A nanobody against the phage gp6-like head-tail connector protein

The surface that the nanobody covered on the phage gp6-like head-tail connector protein combined short helical stretches with loops and the C-terminal tail, mixing aromatic and charged side chains. Every structure and binding effect described here was computed, not measured.

Target sequence: MVNLNNSPVSLEEFKQHLRIFHDMQDSNLTTMLLAAVGSVEKFTGVDFAVDYKDNVPYQLKAAILLTAGRLFENPTDAMDGIPTVAQNLIRDFRWEK

Starting nanobody: QVQLVETGGGSVQAGDSLTLSCAASERNLDNYLMGWYRQVPGKEREPVAALYVRSGKTNYADSVEGRFTISRDNAKNTMYLRMSSLKPEDTAVYYCAAKNLLYPPSGFQYWGQGTQVTVSS

The predicted pose of the binder on its target:
Amino acid sequence: MVNLNNSPVSLEEFKQHLRIFHDMQDSNLTTMLLAAVGSVEKFTGVDFAVDYKDNVPYQLKAAILLTAGRLFENPTDAMDGIPTVAQNLIRDFRWEK
Amino acid sequence: QVQLVETGGGSVQAGDSLTLSCAASERNLDNYLMGWYRQVPGKEREPVAALYVRSGKTNYADSVEGRFTISRDNAKNTMYLRMSSLKPEDTAVYYCAAKNLLYPPSGFQYWGQGTQVTVSS
């Protein structure tokens, strides 16, 4: 299971993506980040707790940041899944039936 | 460069089980997606099952879920497809395939020669 210790994108990386320089929202941001990691895992089939370790492809990291960023900017958004731009970046990592 | 060789095909009766093997030349396939495809003459290859080598996560086509099991023995560098409750419609040439997941291309990069499975009524 992915947690902050083994996440392919660190909380610090996510905070820099959002230009947040304080710690007051860390718990909420952690929830958004780890939810985004889970969404990318579901879309691709990759298991970030086991796969890649320190060598995570940038397309996967970018997709996580885009997904977590959408959750942050649109906290009441009912849209499921991953933004279309993120899906296009990582489509080749999944098995297509 | 990955070379794949399928073995274990044959003729069986409906309801029987059969296990296919796919031996790989490359020892370290940790960052690969491996899979099984099948093809009936005159039709396109269709997906059967896939396995993410490092995590061991598996996926199956709807038509075989619950009947087929994909697995891998890391020590032997061999992937397996255990097919149970076989039906005449499972008759096909079965191919194993591999795809690198560090810089994945569209589709699978490496394919075996195929092994025939024939299921009689």

Residues are numbered sequentially along each chain, not by an antibody scheme, and all changes were in the binder. At the start, binder L33, Y37, P47, A50, N59 and F108 surrounded the target's W95, while CDR3 reached the target's Y52, D92 and F93. Each design was compared with the baseline, the best design up to that point, initially this nanobody.

Y52E + N59L + P105E gave a large predicted loss. In CDR2, binder Y52 had hydrogen-bonded to the backbone of target T44, F93 and W95, and N59 had rested against W95; in CDR3, P105 had grazed target D92. The variant could not be placed reliably. Trading a ring for a carboxylate and adding another acid near D92 may both have been costly.

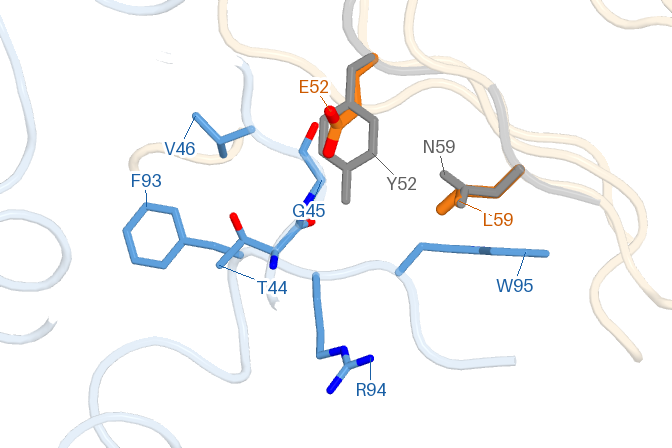
Y52E and N59L are overlaid on the earlier pose near target T44, G45, F93 and W95, with old side chains gray, new ones orange and target residues blue. These views use one predicted model apiece and draw its polar contacts as dashes; the text counts only contacts that most of the models share.

With L101I + L102F + Y103N, all in CDR3, computed binding went up. I101 kept the backbone hydrogen bond to target Y52 and lay against D51 and Y52 instead of F93. Whereas L102 had touched only target Y52, the broader F102 ring also reached N55 and P57, a plausible source of the gain. Position 103 made no lasting contact in either form. All three changes entered the baseline.

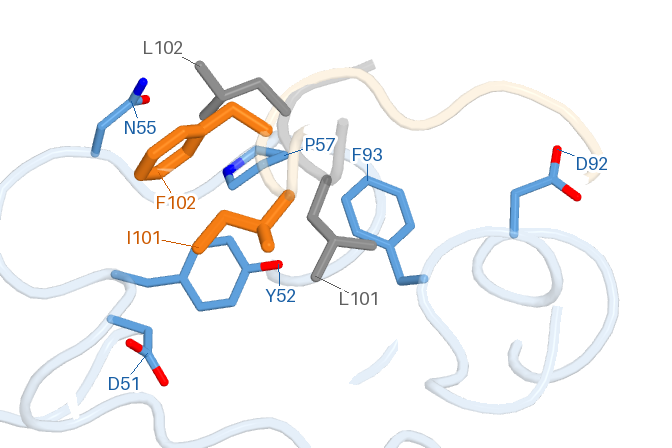
L102F and L101I are shown with target D51, Y52, N55, P57 and F93.

Y52D + N59G + P105Y was far less likely to bind, by the model, and yielded no trustworthy complex. Binder Y52 had been lying against target G45, V46 and D51, so an aspartate there risked repelling D51. Glycine removed the side chain with which N59 met W95 and the G45 backbone, and tyrosine added bulk near target D92.

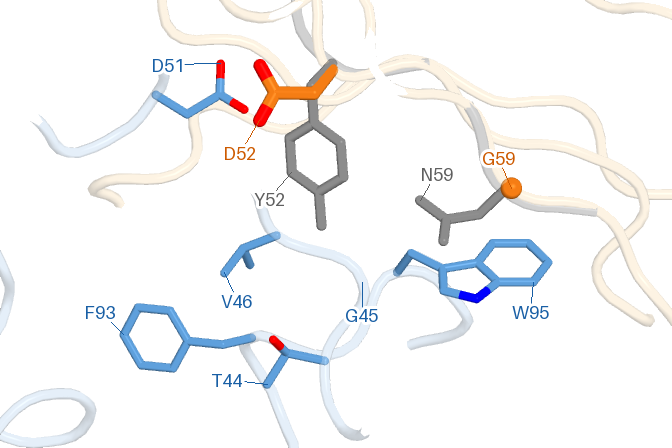
Y52D and N59G are overlaid on the earlier pose beside target G45, V46, D51 and W95.

The modelled interface deteriorated sharply with R54Y + I101L + F108V. In CDR2, Y54 kept the arginine's contact with target V50, reached D51 and hydrogen-bonded to K53. However, L101 shifted from D51 and Y52 toward F93, and in CDR3 the small V108 lost the contact that F108 had made with target K97. Framework Y37 also lost its bond to the W95 backbone. The losses near the tail may have outweighed the new contacts.

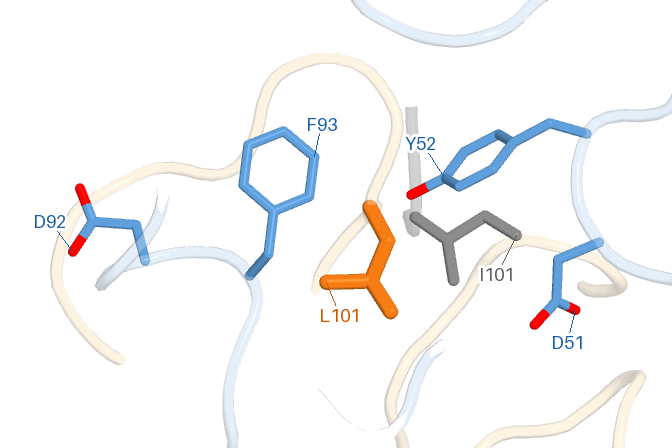
I101L is shown with target D51, Y52, D92 and F93.

N59D + F108D produced a large predicted loss. D59 still touched target W95 but lacked the hydrogen bond to the G45 backbone, possibly because aspartate has no amide to donate one. D108 made no steady contact, although target K97 offered an opposite charge. Carboxylates, which are costly to shield from water, seemed poorly suited to this region.

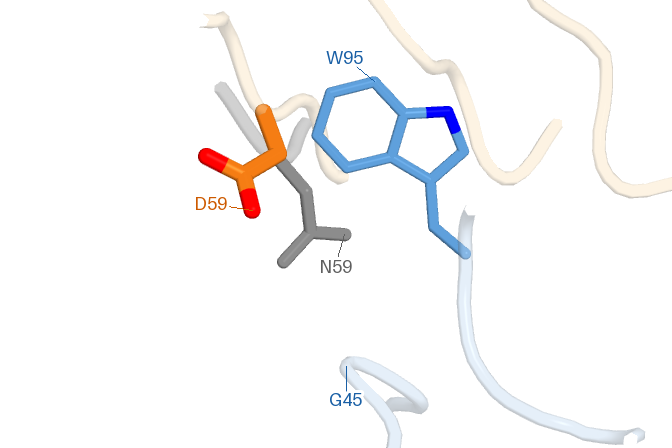
N59D is shown between target G45 and W95.

The modelled interface improved with Y52S + K99M. The small S52 gave up the tyrosine's contacts with target G45 and V46 and hydrogen-bonded to D51. In CDR3, K99 had bonded to the backbone of target D92, R94 and K97, whereas M99 simply lay along K97. The backbones of binder P105 and G107 now bonded to K97, so removing a positive charge may have let that lysine settle against the loop. Both changes were carried forward, their separate contributions unknown.

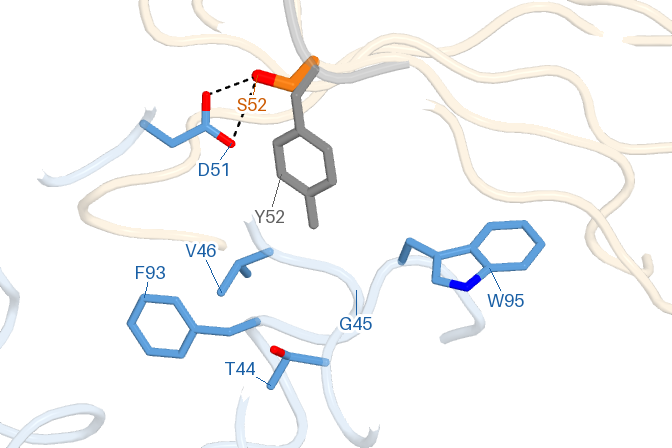
Y52S is shown with target G45, V46, D51 and W95.

Computed binding fell steeply with S55T + P104T + S106V, and the position of the nanobody became uncertain. In CDR2, S55 had fitted against target D47 and V50, bonding to D51 through both backbone and side chain. In CDR3, P104 had covered target D92 and F93, while S106 only brushed D92 and K97. Threonine may have crowded the first site or loosened a loop that proline had held in shape.

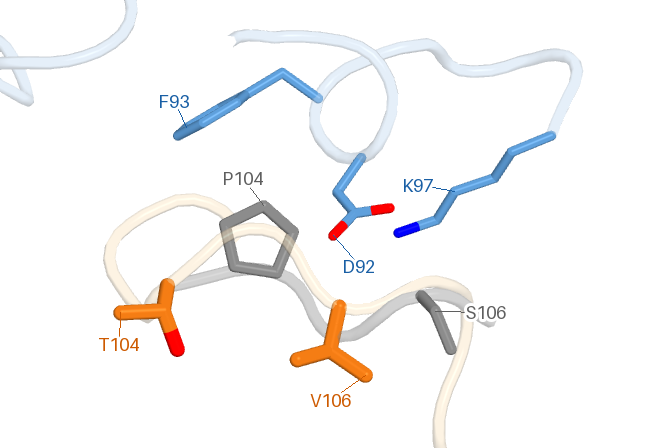
P104T and S106V are overlaid on the earlier pose near target D92, F93 and K97.

I101L + S106W was much less likely to bind, by the model. L101 kept the isoleucine's contacts and added target V46, and W106 reached target P57 and F93. Meanwhile binder L33 lost W95, M99 moved from K97 to F93, and F102 lost P57. The bulky indole may have gained its contacts by displacing its neighbors.

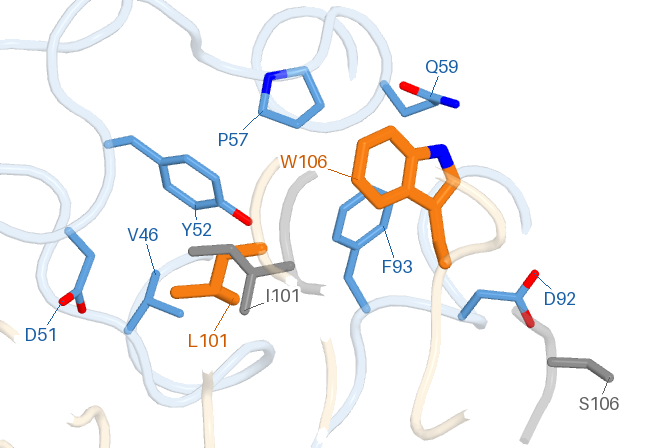
I101L and S106W are shown with target V46, D51, Y52, P57 and F93.

A50D + P104D brought a large predicted loss, with no dependable binding geometry. In CDR2, A50 had sat against target W95, and P104 against D92 and F93. Each change put a charge where a nonpolar group had met an aromatic ring, and D104 could also have repelled D92.

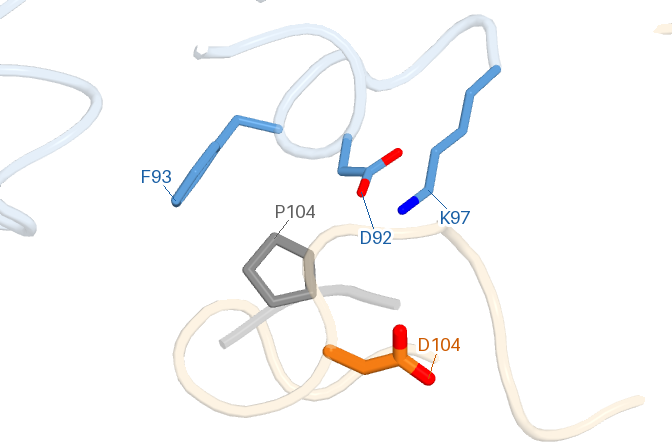
P104D is overlaid on the earlier pose beside target D92, F93 and K97.

For S55T + I101F, computed binding dropped far below the baseline, and the model found no convincing arrangement. S55 and I101 had both touched target D51, with I101 also bonded to the target's Y52. An extra methyl and a rigid ring may have overfilled this region. S55T had again appeared in a large loss, though never alone.

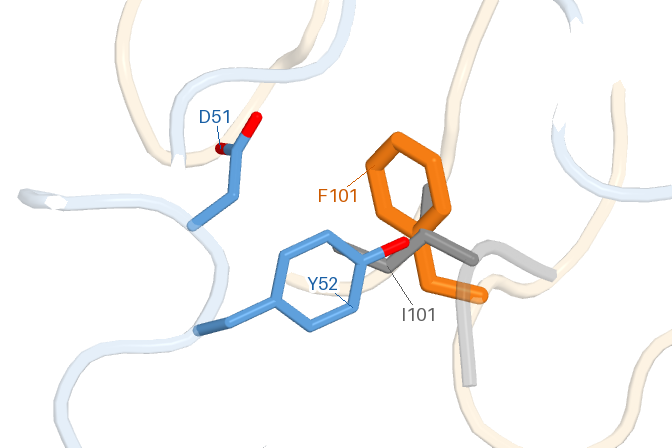
I101F is overlaid on the earlier pose next to target D51 and Y52.

N59V + F108Y gave a predicted gain. V59 gave up the hydrogen bond to target G45 but kept a compact nonpolar surface against G45 and W95. Y108 retained the contact with K97, added one with W95 and hydrogen-bonded to the W95 backbone, as its new hydroxyl allowed. Binder Y37 gained a bond to the K97 backbone, although G107 lost its bond to that residue. A closer fit around the tail probably explained the gain, and the pair joined the baseline.

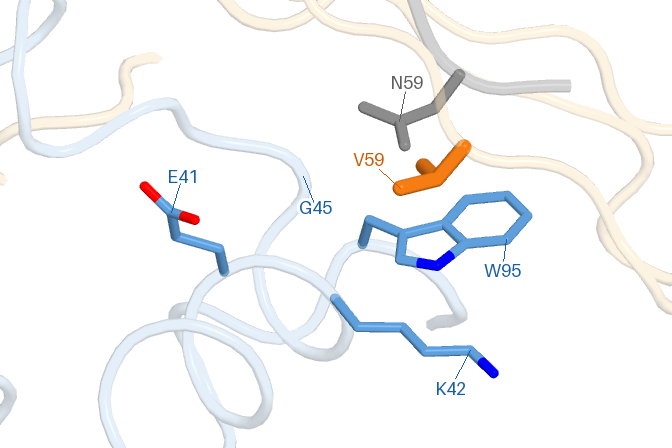
N59V is shown with target E41, K42, G45 and W95.

K57S + Y108R was far less likely to bind, by the model, and left the complex poorly defined. In CDR2, K57 had stretched along target E41, G45, V46 and D47, an acidic patch suited to a long, positive side chain; serine was too short to span it. Arginine replaced the ring against target W95 and brought a like charge toward K97.

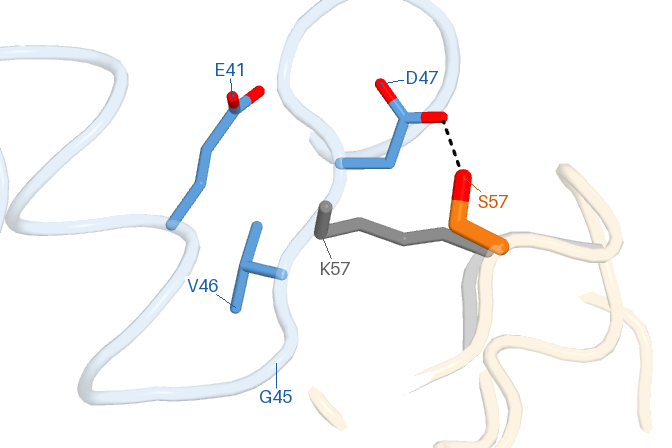
K57S is shown with target E41, G45, V46 and D47.

With S52F + V59N + I101L, the modelled interface deteriorated greatly. F52 touched target G45, V46 and D51 but could not supply the serine's hydrogen bond to D51. N59 regained its bond to the G45 backbone. L101 held target Y52 but lost V46 and D51, and binder R54 also let go of D51. The weakened hold on that aspartate was a likely cause.

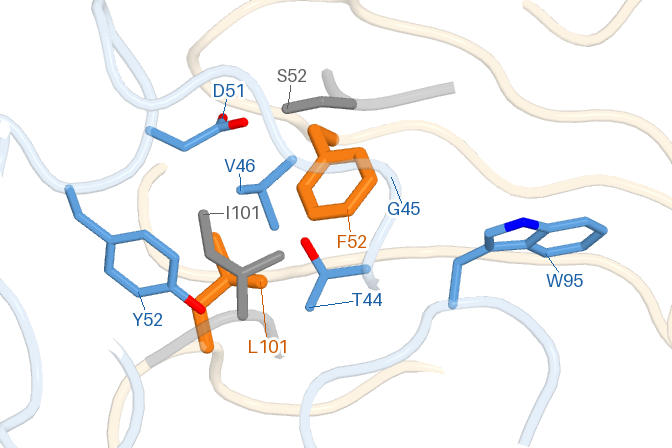
I101L and S52F are shown with target G45, V46, D51 and Y52.

P104L + S106E led to a large predicted loss and no credible placement. Leucine remained nonpolar but lacked the ring constraint of P104, which had lain on target D92 and F93. Glutamate put a negative charge where S106 had skimmed D92 and K97. Either could have unsettled CDR3.

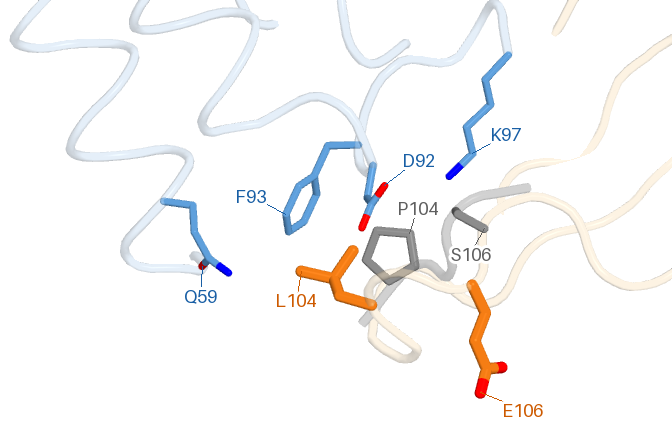
P104L and S106E are overlaid on the earlier pose near target D92, F93 and K97.

Computed binding went down heavily with S55I + P105D, and no reliable complex emerged. Isoleucine removed the hydroxyl that S55 had offered to target D51 and added bulk beside D47 and V50. P105 had bonded to target K97 through its backbone, which aspartate could in principle also do, but perhaps not with the same loop shape.

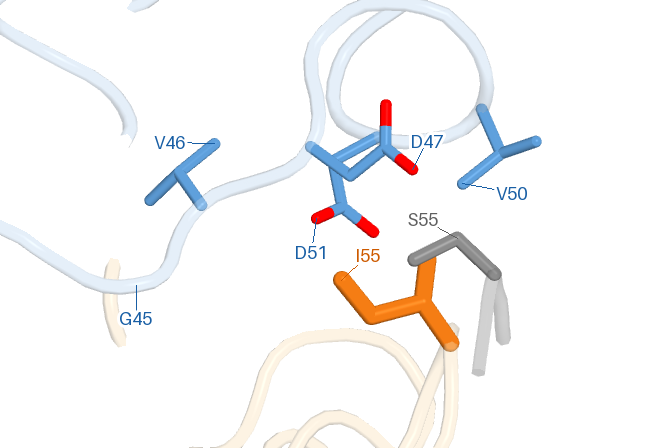
S55I is shown with target D47, V50 and D51.

R54N + P105N was also much less likely to bind, by the model, with its orientation unresolved. R54 had lain across target V50, D51 and K53 and bonded to the D51 backbone. Asparagine removed the like charge near K53 but had much less reach, while N105 gave up the proline whose backbone had held K97.

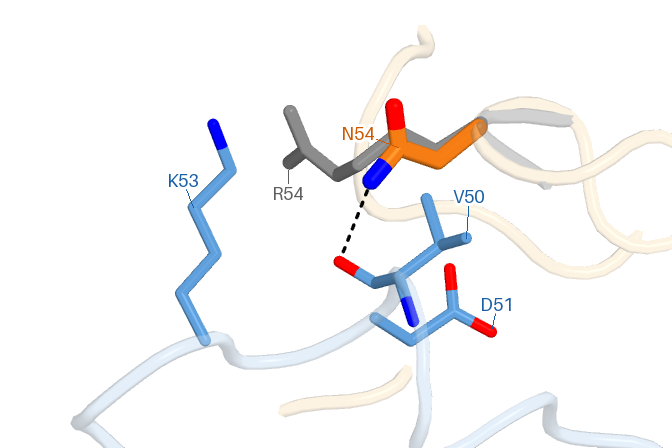
R54N is shown with target V50, D51 and K53.

The best design overall was the baseline reached with N59V + F108Y, carrying Y52S + N59V + K99M + L101I + L102F + Y103N + F108Y. It was far more likely to bind than the starting nanobody, by the model, and its interface was predicted with confidence.

Final nanobody: QVQLVETGGGSVQAGDSLTLSCAASERNLDNYLMGWYRQVPGKEREPVAALSVRSGKTVYADSVEGRFTISRDNAKNTMYLRMSSLKPEDTAVYYCAAMNIFNPPSGYQYWGQGTQVTVSS

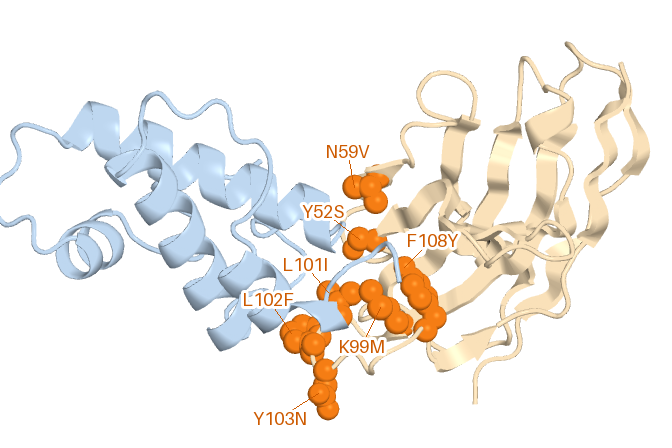
The whole final complex is shown with the target pale blue, the binder pale orange and the side chains that differ from the start as orange spheres.

Because changes always came in groups, the preference at any one position remained an inference. At the target's W95 and K97, the predictions favored an uncharged, largely nonpolar cradle: binder L33, P47, A50, V59 and M99, with tyrosines at 37 and 108 bonding to the backbone. Around the target's D51 they favored small hydroxyl side chains at binder 52 and 55, flanked by the long, basic R54 and K57. Against the target's Y52 they favored a branched isoleucine at 101 and an aromatic ring at 102, and along D92, F93 and K97, prolines at 104 and 105. The predictions argued against adding acids near the target's W95, D51 or D92, enlarging binder 55 or 106, replacing either CDR3 proline, and removing the ring at 108.